# Mutating a nanobody against the phosphatase SixA

The target was the phosphohistidine phosphatase SixA from Peptoniphilus.

Target sequence: MIYIIRHGKAEPHIKRDFDRELTEKGRVELKKNFEKFKEDFKSKNFKVYTSPYTRAVQTAEIFCDVFDTEYEILEELGFGNSGYADIVNKLGNDMDYILIGHQPYISEAIYKLTGANVAVKKGSIHRVG

Starting nanobody, numbered sequentially along the chain: QVQLQESGGGLVQAGGSLRLSCAASGTTFSWISIGWYRQAPGKQREWVAGIRFSGRTSYADFVKGRFTISRDNAKNTVFLQMNSLKPEDTAVYYCNRGAGSSGGPYYPWGKGTQVTVSS

Predicted complex (target, then binder):
Amino acid sequence: MIYIIRHGKAEPHIKRDFDRELTEKGRVELKKNFEKFKEDFKSKNFKVYTSPYTRAVQTAEIFCDVFDTEYEILEELGFGNSGYADIVNKLGNDMDYILIGHQPYISEAIYKLTGANVAVKKGSIHRVG
Amino acid sequence: QVQLQESGGGLVQAGGSLRLSCAASGTTFSWISIGWYRQAPGKQREWVAGIRFSGRTSYADFVKGRFTISRDNAKNTVFLQMNSLKPEDTAVYYCNRGAGSSGGPYYPWGKGTQVTVSS
Repeated sequence: MIYIIRHGKAEPHIKRDFDRELTEKGRVELKKNFEKFKEDFKSKNFKVYTSPYTRAVQTAEIFCDVFDTEYEILEELGFGNSGYADIVNKLGNDMDYILIGHQPYISEAIYKLTGANVAVKKGSIHRVG
Repeated sequence: QVQLQESGGGLVQAGGSLRLSCAASGTTFSWISIGWYRQAPGKQREWVAGIRFSGRTSYADFVKGRFTISRDNAKNTVFLQMNSLKPEDTAVYYCNRGAGSSGGPYYPWGKGTQVTVSS
């Protein structure tokens, strides 16, 4: 199983975009959403990768607190010309993965991998594999 | 974002106790997970214990119930209570963001606090 998560609600851009942080409301909503996801996601062997951007790392911190696990930074989940579909296609089949990233890369990857055009809201969780 | 300051180190005889503090400022403490690490001369830094913002704790095997990590949200502080200290516990102790042995030096290290255990 492979899931892609969009980072939570972040503060308006008042400094460098890289350093933009989650709002308090965004953090509360993420925690609630991830606790609900834990009722359905029962994998015993999964890995968490996140974009290096502060809001994505903070999203990963909340996810990992709920799931009692750790994350790793994957630079390719940041901004640039990386394709999330290519990342997904390079992942092995021997475990499950959680990828935390940004729009528009998430909706582009969902379309390339599944043919679906779906709404990707902040904090939303999408299965792609 | 968050600034962390270690304190509470010192010289203690084997079998003694120390309580380390990791004081946080500059961010919302209630959402921060903290780990304690140590580095002895000539050795790699190693994870000791972690506490998640939910309060869940974890420990490295080599502390074997001798160390207790805790947090006080009112004081914005994480504590490491170290009991039954051994000369092998002599090291500089650091706190940093992240409760476990997460890879990479994403967050800068502080100066740490020296713990010296004499026989």

All structures and binding outcomes described here were computed, not measured.

## Design 1: F53Q/Y106H/Y107K

Engineered into the starting nanobody, the first parent, F53Q/Y106H/Y107K greatly loosened predicted binding. In the parent, binder F53 in CDR2 lay against target I62 and D65. In CDR3, Y106 touched target I73 and hydrogen-bonded to the target's P52 backbone, while Y107 hydrogen-bonded to target E61. The mutant could not be placed reliably, so its contacts were unknown. Losing aromatic surface may have hurt, but no single mutation could be blamed.

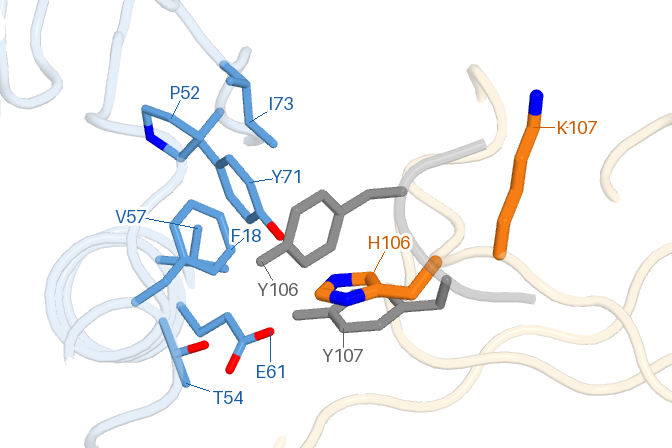
Y106H/Y107K laid onto the parent's pose near target P52, E61 and I73, with old side chains gray, new ones orange and target residues blue. Here and below, any dashes link polar atoms that lie close in one sampled model; the text counts only contacts that most of the models share.

## Design 2: F53G/S54L/Y106L

F53G/S54L/Y106L was worth a look, because it severely impaired modelled binding. The parent's S54 had hydrogen-bonded to target D65 through both backbone and side chain. Leucine offered no hydroxyl at binder position 54 or 106, and glycine removed the side chain at 53. No dependable pose emerged to show which loss mattered.

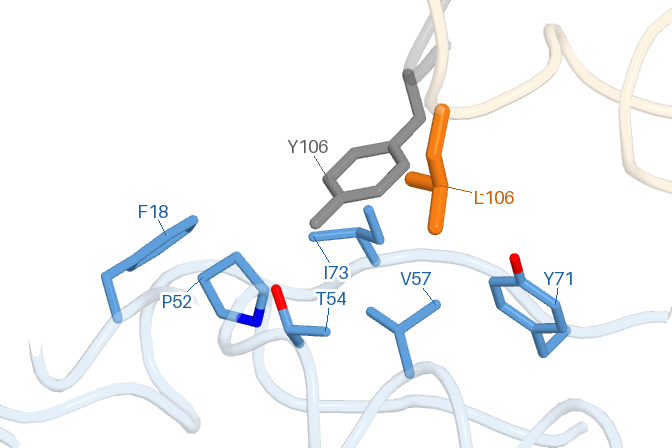
Y106L laid onto the parent's pose near target P52, Y71 and I73.

## Design 3: S54T

Carrying S54T, the nanobody was predicted to bind far more weakly than the parent. Threonine retained a hydroxyl like the one serine had offered target D65, yet the complex became uncertain. Its extra methyl group may have crowded the site or turned the hydroxyl away. This lone mutation suggested that binder position 54 needed the shape of serine as well as its chemistry.

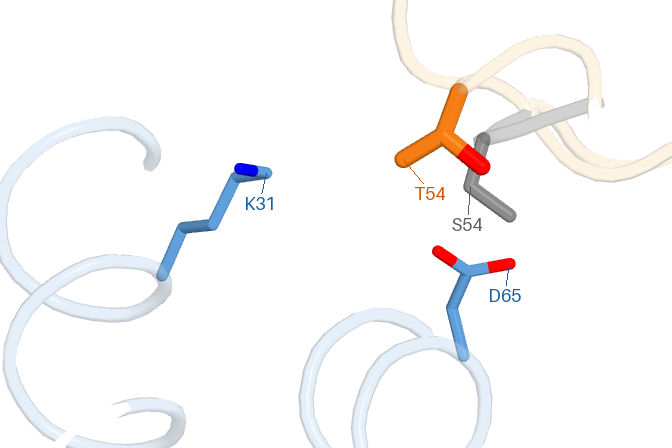
S54T beside target K31 and D65.

## Design 4: S33R/F53P/R56L/A99V

For S33R/F53P/R56L/A99V, the computed verdict was strongly destabilizing for binding. Binder R56 had formed a salt bridge with target D68 and a hydrogen bond to the target's D65 backbone, neither possible for a leucine side chain. Proline removed the binder's F53 ring and may have distorted CDR2. Binder S33 and A99 had only grazed target D65 and E70, respectively. With no credible placement of the mutant, any explanation remained tentative.

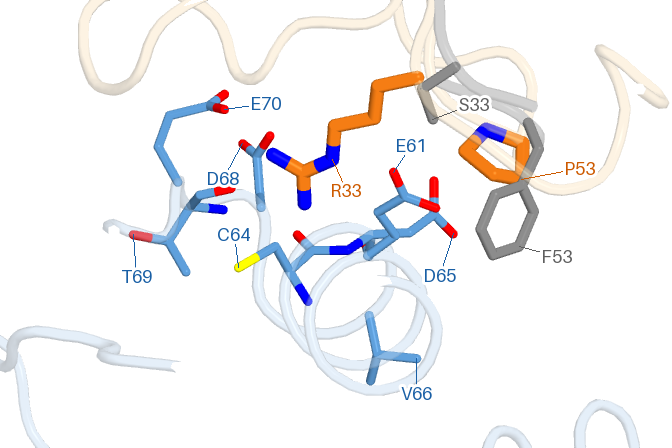
S33R/F53P laid onto the parent's pose near target E61, D65 and D68.

## Design 5: F53I/S54D/R97D

Introduced into the parent, F53I/S54D/R97D sharply weakened predicted binding, leaving no trustworthy pose. Binder R97 had paired with target E61, and binder S54 with target D65. Aspartates at these positions would have faced acidic partners, so repulsion was a plausible cause, although the binder also lost its F53 ring.

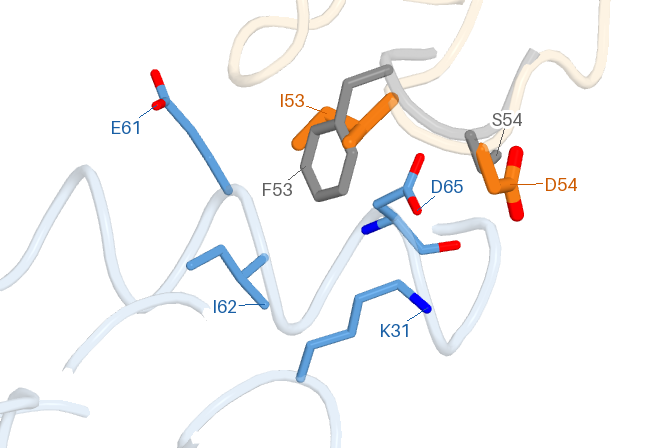
F53I/S54D laid onto the parent's pose near target E61, I62 and D65.

## Design 6: W31I/S33P/S102T/Y106T

W31I/S33P/S102T/Y106T merited attention because it greatly impaired computed binding. In CDR1, W31 had spread across target E24, R27, V28, K31 and I62, with a hydrogen bond to E24. Isoleucine lacked both the breadth of the indole ring and its donor group. The binder also lost the Y106 ring and changed at two marginal contacts, S33 and S102. Its position on the target was unresolved, and the effects could not be separated.

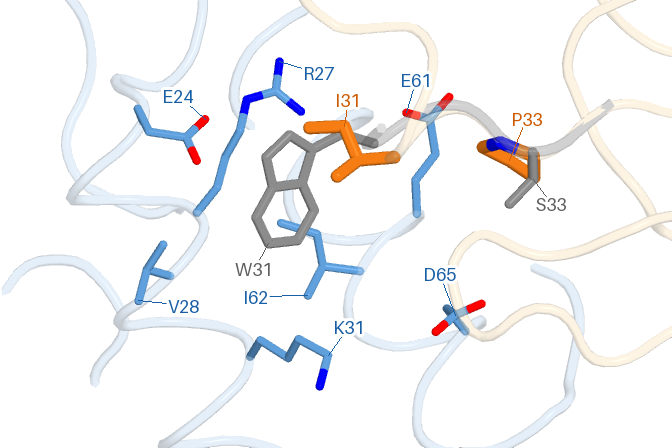
W31I/S33P laid onto the parent's pose near target E24, R27, V28, K31 and I62.

## Design 7: S54A/R56S/Y106R

With S54A/R56S/Y106R, the nanobody was expected to be a much weaker binder than the parent. Alanine removed the hydroxyl facing target D65, serine removed the charge facing target D68, and arginine replaced the ring against target I73. No reliable complex was obtained, but a poorer match to the acidic patch could have contributed.

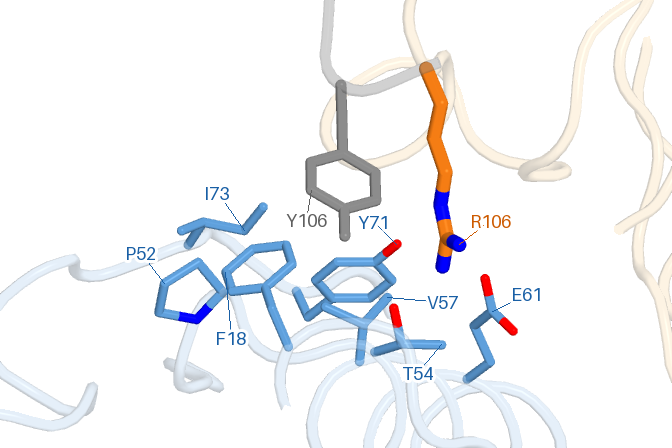
Y106R laid onto the parent's pose near target P52, E61, Y71 and I73.

## Design 8: F53W

The change was F53W, and the prediction was a large loss of binding. Phenylalanine had rested on target I62 and D65, whereas the tryptophan mutant found no convincing pose. Aromatic character alone was apparently insufficient. Together with the earlier replacements, which all came alongside other mutations, this suggested a site fitted to phenylalanine's size and shape.

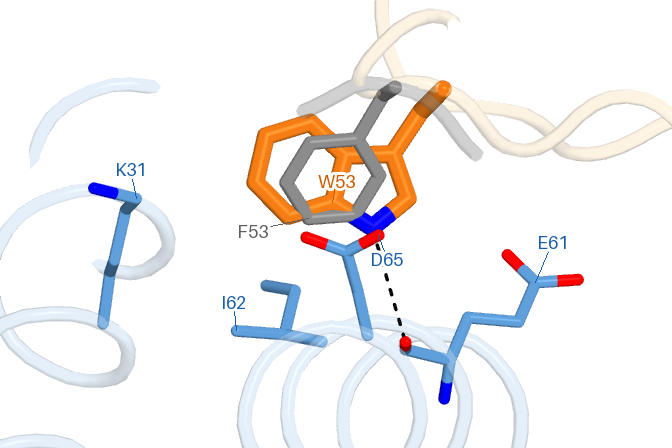
F53W beside target K31, E61, I62 and D65.

## Design 9: R52H/F53V/S54A

Built into the parent, R52H/F53V/S54A greatly loosened modelled binding. Binder R52 had made salt bridges with target D68 and E70 and a hydrogen bond to the target's T69 backbone. Histidine, shorter and mostly neutral, probably could not substitute, and the neighboring ring and hydroxyl were gone too. The new contacts could not be established, and the starting nanobody remained the parent.

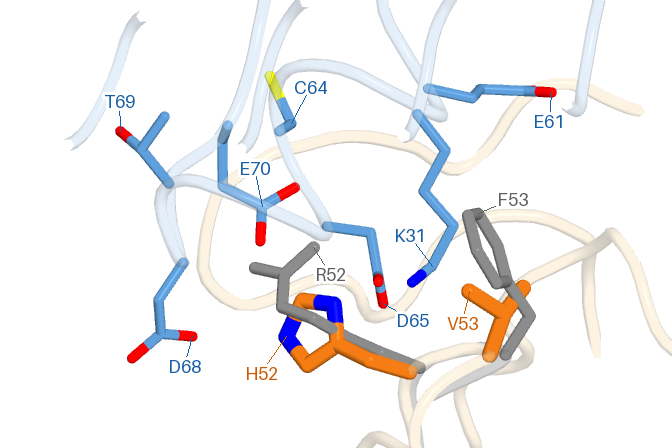
R52H/F53V laid onto the parent's pose near target D65, D68, T69 and E70.

## Design 10: T28I/R56K/S102R

T28I/R56K/S102R was worth a look, because it improved predicted binding, and it became the parent. Binder I28 settled against target E24, which threonine had only brushed. Binder R102 gained packing and a salt bridge with target E72, although it also approached the like charge of target K47. Binder K56 kept the hydrogen bond to the target's D65 backbone but lost arginine's contacts with D68.

Elsewhere, binder R97 switched its salt bridge from target E61 to E21. Binder R52 gained a hydrogen bond to the target's C64 backbone and lost its bridge to E70, while binder S54 lost its backbone bond to target D65. The new contacts presumably outweighed the losses, but no mutation was tested alone.

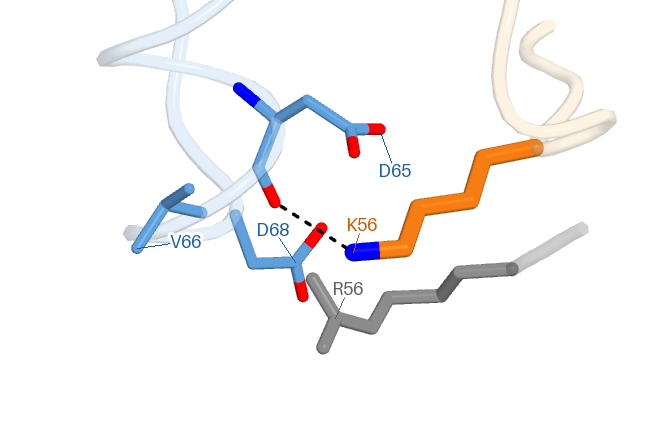
R56K beside target D65, V66 and D68.

## Design 11: I32L/S33D/G103S/P105E

Carrying I32L/S33D/G103S/P105E, the nanobody was predicted to be a stronger binder than the parent, and all four mutations were kept. Binder D33 lay against target E61 despite their like charges, where serine had made no steady contact. Binder positions 32 and 105 still had no lasting partner, and 103 still only skimmed target Y71. Binder T27 gained a hydrogen bond to target E21 as binder R97 lost its salt bridge there. These contacts did not readily explain the gain.

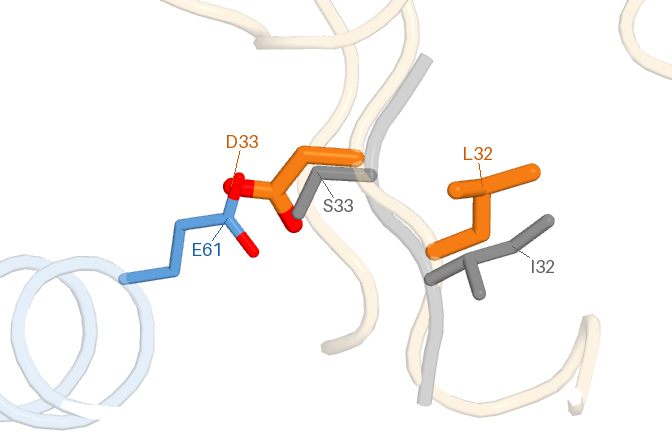
S33D/I32L with target E61.

## Design 12: S101R

For S101R, the computed verdict was neutral for binding, so the parent stayed. Serine had scarcely reached target E70. Binder R101 hydrogen-bonded to that glutamate through its own backbone but formed no salt bridge, which may explain why the added charge brought no benefit.

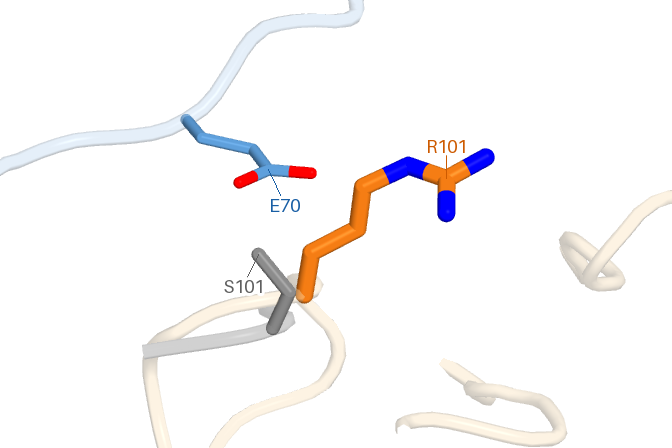
S101R beside target E70.

## Design 13: S54N/S101G/Y107K

Engineered into the parent, S54N/S101G/Y107K drastically weakened predicted binding and left the pose undetermined. Binder S54 had hydrogen-bonded to target D65, while binder S101 and Y107 had only lightly touched target E70 and V57. Given the S54T result, the larger asparagine was a reasonable suspect, though the other mutations could not be excluded.

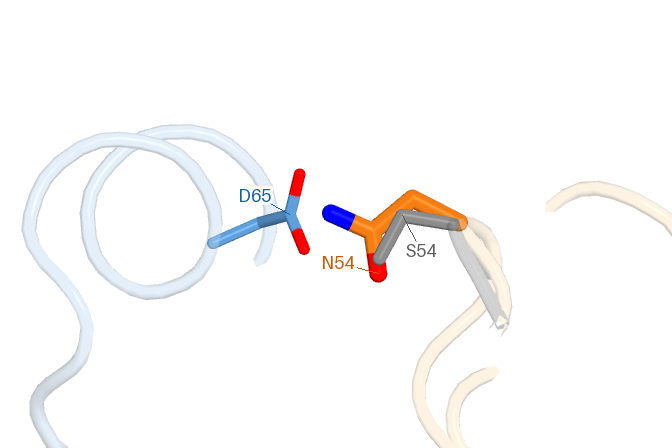
S54N laid onto the parent's pose beside target D65.

## Design 14: R52W/S101D/S103E/Y106W

R52W/S101D/S103E/Y106W merited attention because it impaired modelled binding, and it was not kept. In the parent, R52 had bonded to the target backbone at C64 and T69, and Y106 at I73. The mutant adopted a different pose. Binder W52 lay among target F18, P52, Y53, E75, G78 and F79, hydrogen-bonding to E75, while binder W106 met target N81, P104, Y105 and E108. Binder E103 formed salt bridges with target R6 and K122, and binder D101 sat near the like charge of target D17. These contacts apparently did not make up for leaving the original site.

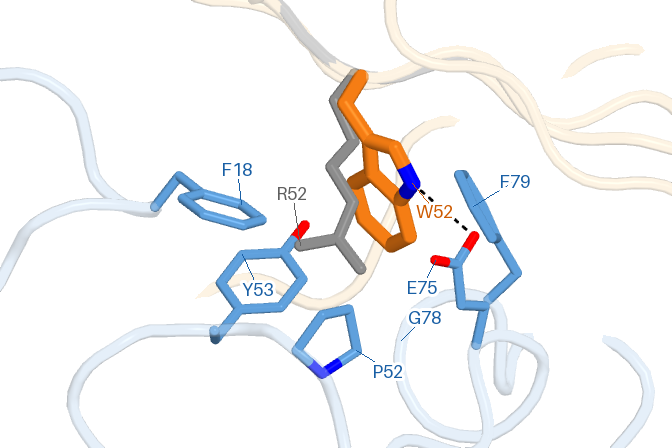
R52W with the parent laid onto the new pose, near target F18, Y53, E75 and F79.

## Design 15: Y107F

With Y107F, the nanobody was expected to bind more strongly than the parent, and the mutation was kept. The parent's tyrosine no longer had its original hydrogen bond to target E61 and only grazed target V57. Phenylalanine lightly touched target V57 and Y71, and the backbone of binder S101 gained a hydrogen bond to target E70. Removing a hydroxyl with no target partner may have suited these largely nonpolar neighbors.

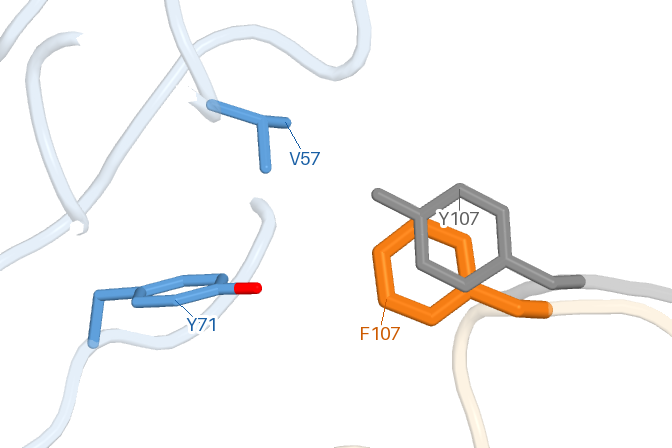
Y107F beside target V57 and Y71.

## The resulting nanobody

Design 15 was the best overall, with far stronger predicted binding than the start and a confidently modelled interface. It carried T28I/I32L/S33D/R56K/S102R/G103S/P105E/Y107F.

Final sequence: QVQLQESGGGLVQAGGSLRLSCAASGTIFSWLDIGWYRQAPGKQREWVAGIRFSGKTSYADFVKGRFTISRDNAKNTVFLQMNSLKPEDTAVYYCNRGAGSRSGEYFPWGKGTQVTVSS

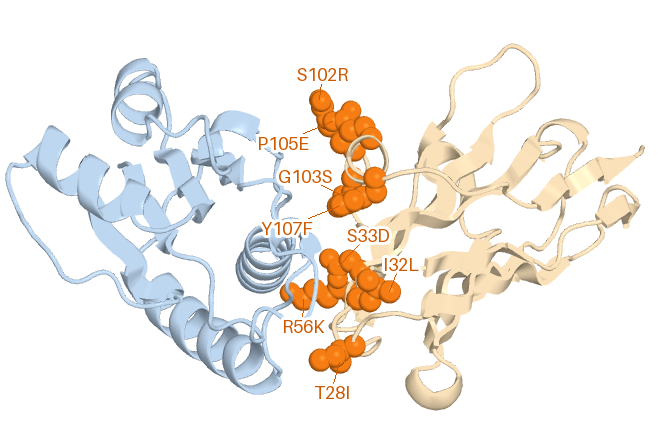
The whole final complex, with the target pale blue, the binder pale orange and side chains that differ from the start as orange spheres.

## What the predictions favored against SixA

The predictions favored preserving CDR2's fit to the target's acidic patch. In the final binder, R52 reached the target backbone at C64 and T69, F53 covered target I62 and D65, and S54 offered a small hydroxyl to target D65. A positive side chain appeared to suit binder position 56, where lysine ultimately formed a salt bridge with target D68. The evidence was clearest for binder F53 and S54, where even conservative single mutations were very costly.

Aromatic residues flanked this core, with binder W31 on target E24, R27 and I62, and binder Y106 on target I73, although both were only mutated in combinations. Binder T27 and the S101 backbone added hydrogen bonds to target E21 and E70. Phenylalanine in place of tyrosine at binder position 107 was the only gain traced to a single mutation.

The predictions argued against enlarging binder positions 53 and 54, and against combinations that removed R52, W31 or Y106 or left position 56 uncharged. They favored keeping that core chemistry and varying the lightly engaged CDR1 and CDR3 positions around it.